The binder covered an exposed pair of strands on the target, an outer membrane protein beta-barrel domain-containing protein from Flavobacteriaceae, along with a short helix and nearby loops. The structures and binding outcomes described here were all computed, and none was measured.

Target sequence: MKLFTLSSIFLFLSVITLNAQVDRTNFRAGLTGGIVLGDLSEAYSLNLGLEVQQLWGVSREIDLGFSTGFFNAFGEKETISNAGVTIETEFDNFQYIPIAAALRVYPTSGFKLGGDLGYAVGINEGNEGGLYFRPVVGVDINGVTELNVSYASFGRESTFSTALVGILFLF

Starting 70-residue minibinder: DKLSEEFLKYLADIVKEMNKKYGIKYGFHQNVYIDPNAKDEELVVKTLREILEYHLKKGKRIFKILHPNQ

Co-folded model of the target and the binder:
């Protein structure tokens, strides 16, 4: 019973996805960067990533699809010198792969609002990953370039948060 | 007048052990330079200990944020 229900949902979603490809298909990839927020900003400051999106138009104003990438938040480096002793301390990088459903809404031409919802896979030691949420605001430039700003947050028991600016190109 | 090579090697070995023991767990690494012209071995050891303890406390705080159930 439940296995057939899950299979039916998957098949239904597959059919919806195929039909959406006919109207509008958007594959974008690019670079995204920003800063780490909150308590973890003591250990990480700069976050850089590569981003890939596949979206399909499901209506005139709505795109639905998938977003993924690879992000590296660089560990902070601190140097302390006193009384002839110098110590340079560097925290390890914080690395993750978000895998998310993406929704974008166009209130007007060239302006989009939306978000990504899914899971971030933690790569580095001590990064558990977790439920991933990323509101996004973006603009399309020259039909091929998107500039966006976003806030991403994920975690299980604690939260990694980052503010981001991205530039994505249509392929 | 200079700090002996044996003393400097001893301190380097301590830092290496600290990095191995705590750096892996708490996600940091450290590089240490000690001025061989420093005159006061006791002050050098005290200063080294204080700075290492400072960064270890920071590493433990970040670890607790990342793993609040530990």
């Amino acid at each position: 019973m439940k296995l057939f229900t899950l299979s039916s949902i998957f098949l239904f979603l597959s059919v919806i996805t195929l039909n959406a490809q006919v109207d509008r298909t958007n594959f974008r990839a690019g670079l995204t960067g920003g800063i780490v927020l909150g308590d973890l900003s003591e250990a990480y400051s700069l976050n850089l990533g590569l981003e890939v999106q596949q979206l399909w138009g499901v209506s005139r104003e709505i795109d639905l699809g998938f977003s993924t990438g690879f992000f590296n938040a660089f560990g902070e480096k601190e140097t302390i010198s006193n009384a002839g002793v110098t110590i340079e301390t560097e925290f390890d990088n914080f690395q993750y792969i978000p895998i998310a459903a993406a929704l974008r809404v166009y209130p007007t031409s060239g302006f989009k609002l939306g978000g990504d919802l899914g899971y971030a896979v933690g790569i580095n030691e001590g990064n558990e990953g977790g439920l991933y949420f990323r509101p996004v605001v973006g603009v399309d430039i020259n039909g091929v370039t998107e500039l966006n700003v976003s806030y991403a947050s994920f975690g299980r028991e604690s939260t990694f948060s980052t503010a981001l600016v991205g530039i994505l190109f249509l392929f | 007048d200079k700090l002996s090579e044996e003393f400097l090697k001893y301190l380097a070995d301590i830092v290496k052990e600290m990095n191995k023991k705590y750096g892996i767990k708490y996600g940091f690494h450290q590089n240490v330079y000690i001025d061989p012209n420093a005159k006061d071995e006791e002050l050098v050891v005290k200063t080294l200990r204080e700075i290492l303890e400072y960064h270890l406390k920071k590493g433990k705080r970040i670890f607790k944020i990342l793993h609040p159930n530990q």

Binder residues G27, H29, N31, Y33 and D35 paired backbone to backbone with target D92, E90, E88, T86 and G84, adding a strand to the target's sheet. The binder's second helix lay across target I80, V85, I87 and F91, formed salt bridges to target E78 and E42, and reached target L40. This design was the first reference, the running best on which each trial was built and against which it was judged.

## Trial 1: Q30E+I62V

With Q30E+I62V, predicted affinity worsened sharply. Binder Q30 had touched target I87 and hydrogen-bonded to T89, while binder I62 had rested on target E42 and A43. The variant could not be placed reliably. Added negative charge beside an acidic strand and a shorter helix side chain were both plausible causes.

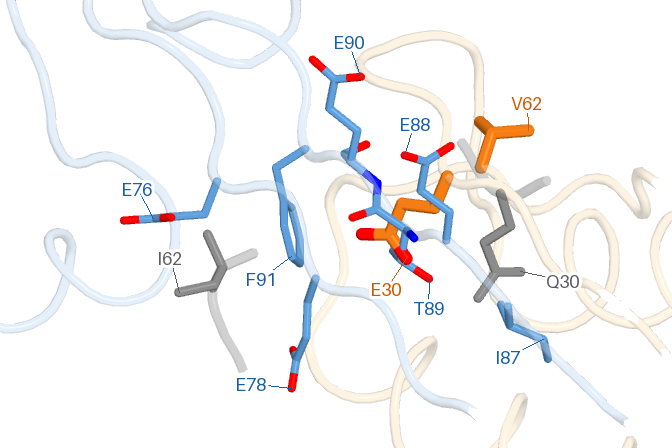
Q30E+I62V overlaid on the reference pose near target I87, T89 and F91, with old side chains gray, new ones orange and target residues blue. These views use one predicted model apiece and draw its polar contacts as dashes; the description keeps to bonds found in a majority of the models.

## Trial 2: Y54F+L66I

I read Y54F+L66I as a large loss for predicted binding. Binder Y54 had hydrogen-bonded to target E78, and binder L66 had leaned on target L40. Phenylalanine lacks the hydroxyl and isoleucine branches closer to the backbone, but without a dependable pose neither could be singled out.

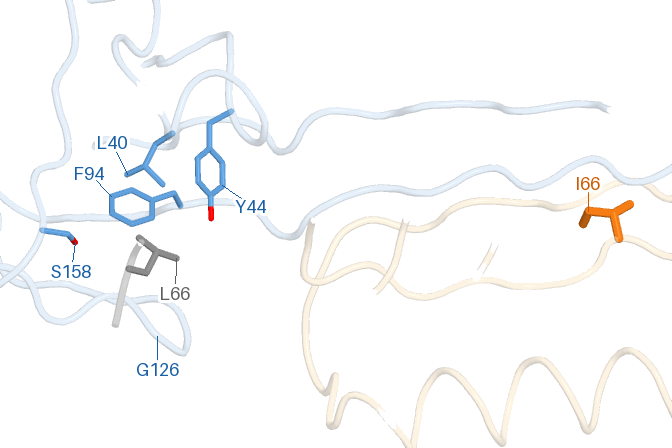
L66I overlaid on the reference pose near target L40, Y44 and F94.

## Trial 3: F28W+Q30N

For modelled binding, F28W+Q30N was highly detrimental. Binder F28 had covered target T89 and F91, with binder Q30 also meeting T89. No clear binding position emerged. The larger ring may have crowded this patch, or the shorter amide may have fallen out of reach.

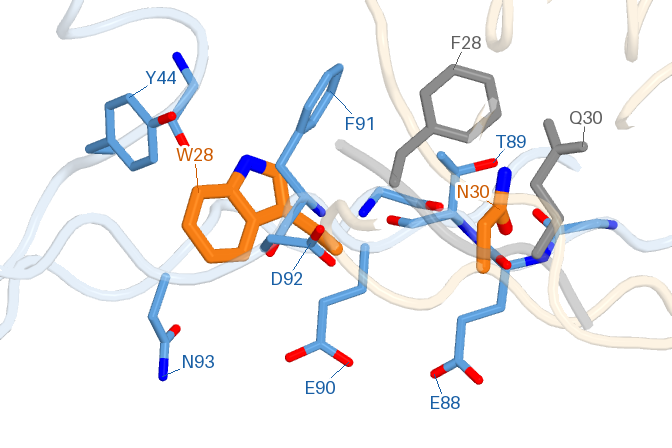
F28W+Q30N overlaid on the reference pose near target I87, T89 and F91.

## Trial 4: I51T+K58Q

For the I51T+K58Q variant, computed binding strength shrank. Binder T51 kept target I87 but lost I80. Binder Q58 only grazed target E42 and F91, giving up lysine's salt bridge to E78 and hydrogen bond to the E42 backbone. Reduced hydrophobic cover and lost charge pairing could each have contributed.

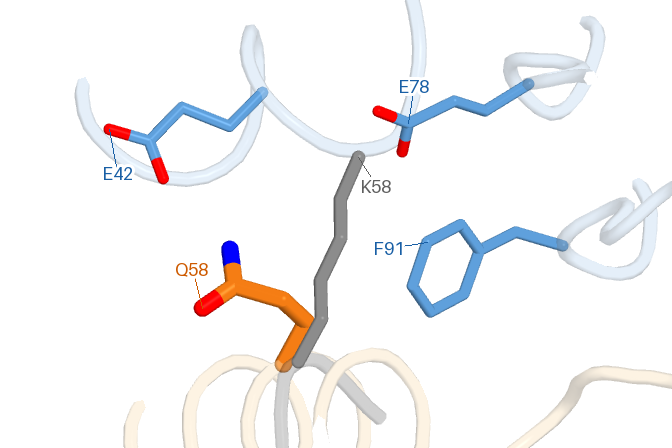
K58Q beside target E42, E78 and F91.

## Trial 5: G27Y+N31F

Carrying G27Y+N31F, the binder was expected to bind far less strongly. Both positions had paired with the target backbone, and binder N31 had made a further hydrogen bond to target E88. The variant's placement was uncertain. Bulky rings may have disturbed the pairing, especially where glycine had allowed an unusual backbone shape.

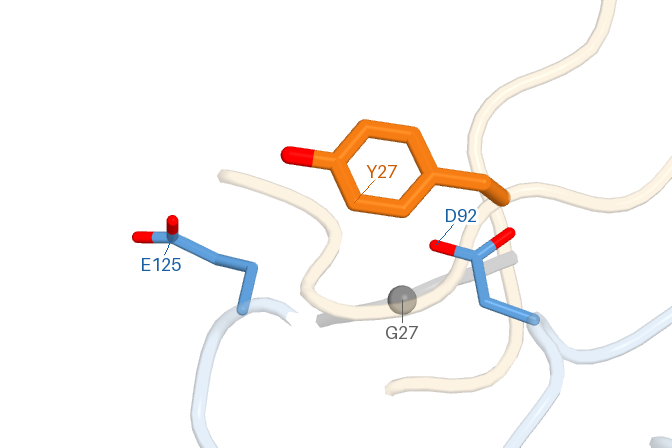
G27Y overlaid on the reference pose near target D92 and E125.

## Trial 6: F28Y+L66R

In summary, F28Y+L66R was a major predicted setback. It added a hydroxyl where binder F28 had met target T89 and F91, and a charge where binder L66 had met target L40. Either could have spoiled nonpolar packing, though no trustworthy pose was available to show it.

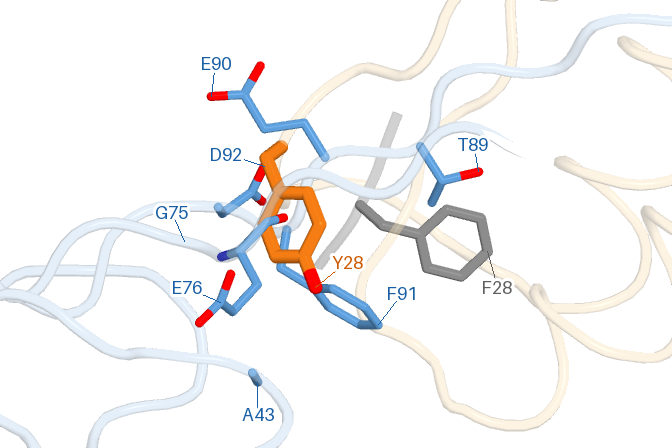
F28Y overlaid on the reference pose near target T89 and F91.

## Trial 7: F28L+I51M

With F28L+I51M, predicted affinity improved, and the variant became the reference. Binder L28 kept target F91 but released T89. Binder M51 retained target I80 and I87 and added S81 and V85, suggesting that a long, flexible side chain suited this sheet face. Elsewhere, binder Y26 gained target E125 and G126, binder H29 hydrogen-bonded to target D92, and binder Q30 and V44 largely disengaged. Neither mutation was tested alone.

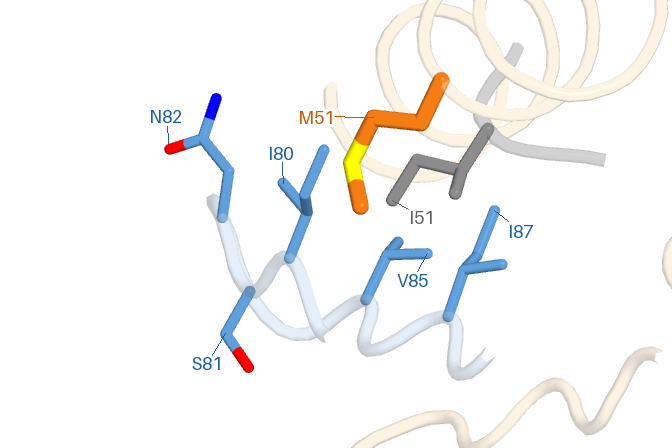
I51M beside target I80, S81, V85 and I87.

## Trial 8: Q30L+L43D

As I saw it, Q30L+L43D was a loss for computed binding. Binder L30 settled against target T89, which glutamine had only brushed, but binder D43 nearly lost leucine's contact with target A83. The binder's Y26 contacts and Y54 hydrogen bond also disappeared. Aspartate may have been a poor partner for the nonpolar alanine.

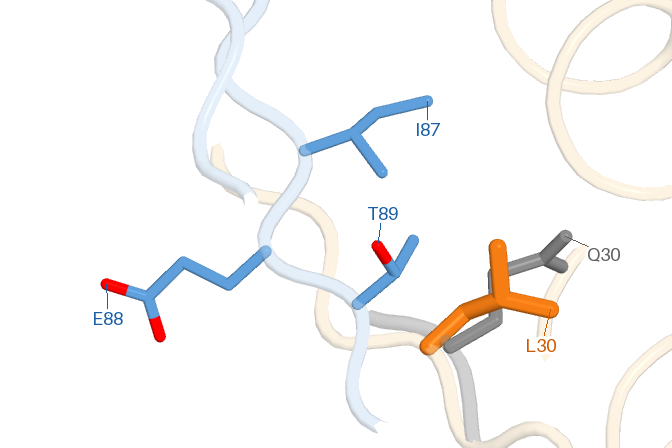
Q30L beside target I87, E88 and T89.

## Trial 9: V44E+L66K

V44E+L66K was strongly detrimental to predicted binding. In the reference, binder V44 lay at the fringe of target A83 and V85, while binder L66 nestled against target L40, Y44 and F94. The variant had no convincing pose, perhaps because both mutations put charges beside hydrophobic surface.

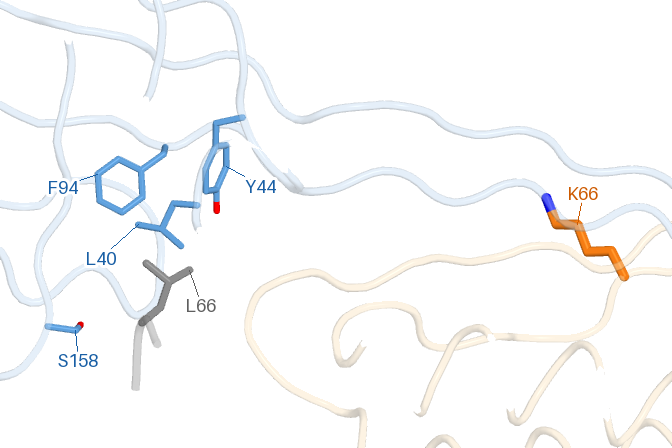
L66K overlaid on the reference pose near target L40, Y44 and F94.

## Trial 10: I34L+M51L

For I34L+M51L, modelled binding strength fell steeply. Binder L34 still touched target V85, and binder L51 kept target I80, V85 and I87, losing only S81. At target E88, binder N31 gained a hydrogen bond while binder Y33 lost its packing. These small shifts did not explain so large a drop.

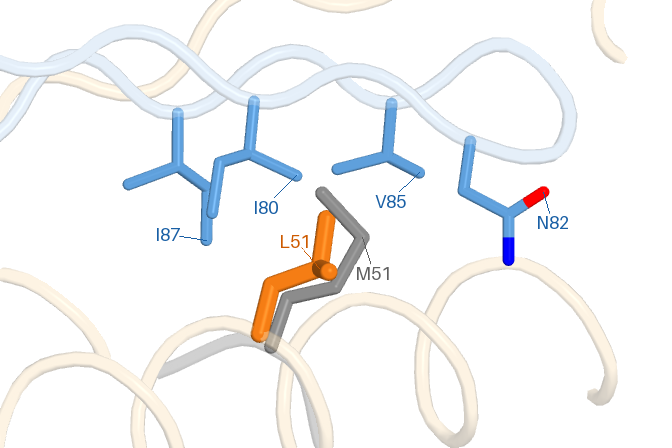
M51L near target I80, V85 and I87, with the reference binder overlaid on the new pose.

## Trial 11: H29Y+L66I

Mutated by H29Y+L66I, the binder was predicted to hold the target much less strongly. Binder H29 had hydrogen-bonded to target D92, and binder L66 had occupied the patch around target L40. New contacts could not be assigned with confidence. This repeated setback with L66I cast suspicion on it, although it had never appeared alone.

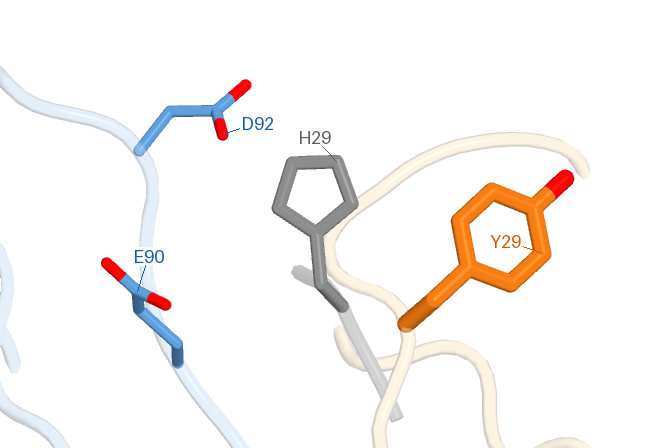
H29Y overlaid on the reference pose near target E90 and D92.

## Trial 12: I34F+L43V

I34F+L43V amounted to a roughly neutral change in predicted binding and was not kept. Binder F34 preserved the contact with target V85, binder V43 drew back from target A83, and binder Y54 lost its hydrogen bond to target E78. Neither weakened interaction appeared essential here.

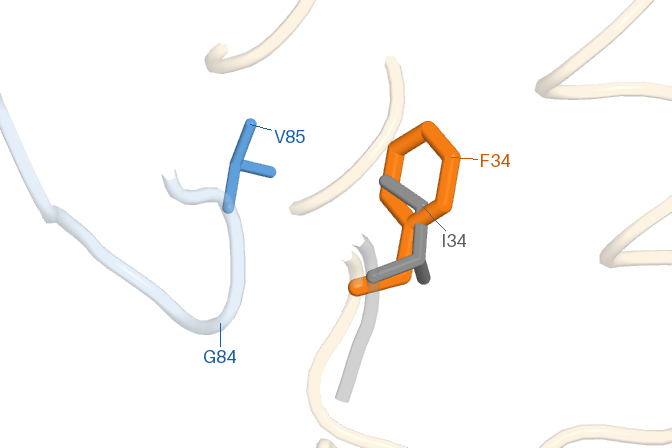
I34F beside target G84 and V85.

## Trial 13: Q30N+L66A

With Q30N+L66A, computed affinity worsened greatly. Binder Q30 had only skimmed the target strand, whereas binder L66 had engaged target L40, Y44 and F94. Alanine was plausibly too small for that patch, but the pose was unresolved and Q30N had also featured in an earlier setback.

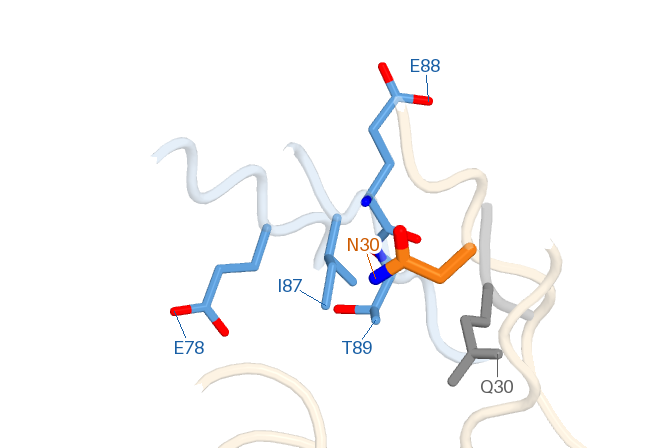
Q30N overlaid on the reference pose near target I87, E88 and T89.

## Trial 14: L28R+L48V

I took L28R+L48V to be a heavy loss for predicted binding. Binder L28 had sat against target F91, and binder L48 against target V85. No reliable complex emerged. Charging the first side chain or shortening the second could have eroded the hydrophobic cover of the sheet.

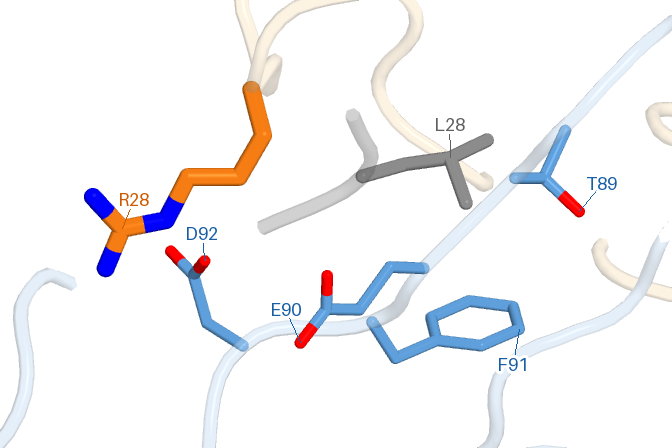
L28R overlaid on the reference pose near target T89, F91 and D92.

## Trial 15: E53D+H55F

For modelled binding, E53D+H55F was beneficial, and both mutations joined the reference. Binder position 53 had no lasting target contact before or after. Binder F55 met target E78, I80, I87 and T89, just as histidine had, while binder I65 lost a backbone hydrogen bond to target S158. A less polar ring may have suited the isoleucines better, though an effect of E53D could not be excluded.

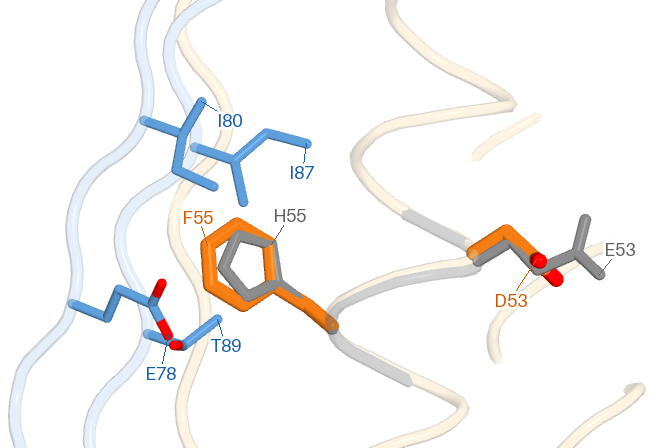
E53D+H55F with target E78, I80, I87 and T89.

## Trial 16: I24E+F63D

For the I24E+F63D variant, expected binding strength declined. Neither binder position held a steady target contact in either design. However, binder Y26 lost target E125 and G126, and binder Y54 stopped packing against target E78. The effect was probably indirect, perhaps through disturbed binder packing or added negative charge near an acidic target surface.

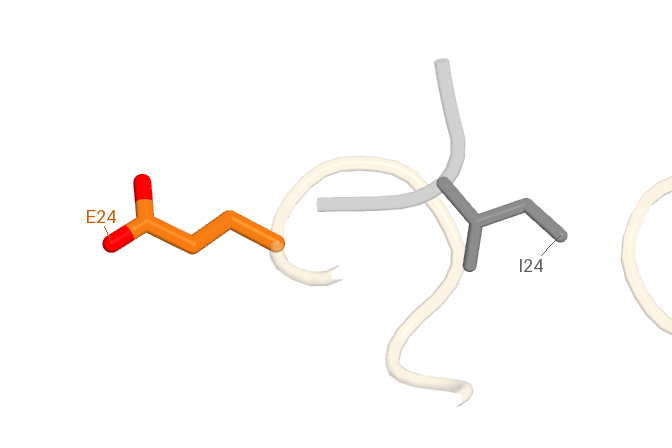
I24E with the reference binder overlaid on the new pose and no target residue close enough to draw.

## Trial 17: Q30L+F63D

Given Q30L+F63D, the binder was predicted to bind less strongly. Binder L30 gained packing against target I87 and T89, while binder D63 stayed off the interface. The same binder Y26 and Y54 contacts vanished as in the previous trial, pointing toward the shared F63D without isolating it.

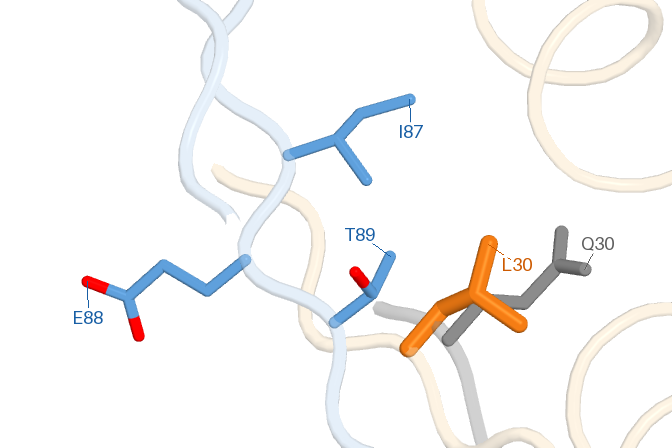
Q30L beside target I87, E88 and T89.

## Trial 18: K21I+Q30L

Overall, K21I+Q30L was about neutral for predicted binding and was not adopted. Binder position 21 remained out of steady contact, and binder L30 again reached target I87 and T89. Binder Y26 lost its contacts here too, so their loss alone seemed insufficient to explain the earlier setbacks. That strengthened the suspicion of F63D and L43D, the earlier partners of Q30L.

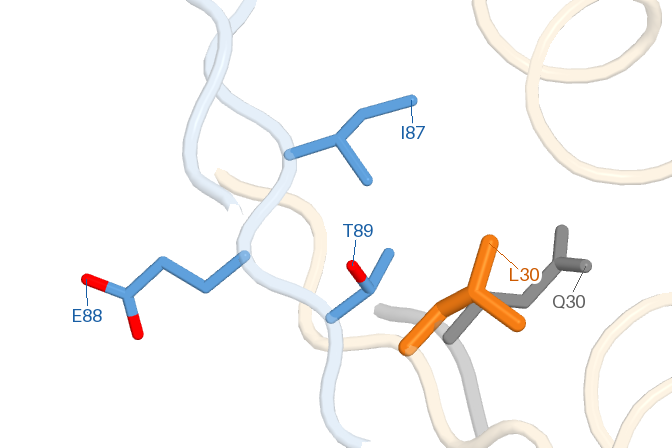
Q30L next to target I87, E88 and T89.

## The resulting design

The best design came from trial 15 and carried F28L+I51M+E53D+H55F. Its predicted binding was far better than that of the start, and its interface was modelled with confidence.

Final sequence: DKLSEEFLKYLADIVKEMNKKYGIKYGLHQNVYIDPNAKDEELVVKTLREMLDYFLKKGKRIFKILHPNQ

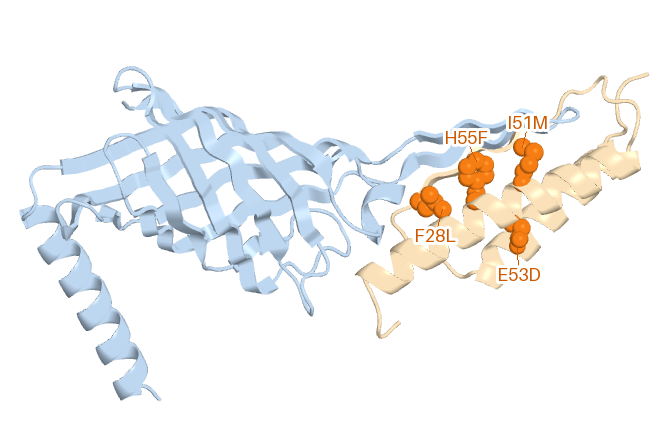
The whole final complex, with the target pale blue, the binder pale orange and side chains that differ from the start as orange spheres.

The predictions favored a binder strand, spanning positions 27 to 35, paired with the backbone of target G84 to D92, and a helix laying hydrophobic side chains over the adjoining face. Binder M51 covered target I80, V85 and I87, with binder L48, L52 and F55 around it, while binder L28 and I62 met target F91. Methionine at 51, phenylalanine at 55 and leucine at 28 were the preferred choices, though each arrived as part of a pair. Further along the helix, positive binder K58 and R61 paired with target E78 and E42, and binder I65 and L66 covered target L40.

The predictions also favored keeping leucine at binder position 66, since every variant that replaced it fared far worse, always alongside another mutation. They disfavored variants with polar or charged side chains at hydrophobic contacts, larger aromatics at binder positions 27, 28, 29 or 31, glutamate or asparagine at 30, or aspartate at 63. Even the conservative pair I34L+M51L was costly, suggesting that this surface needed a close match in shape as well as hydrophobic chemistry.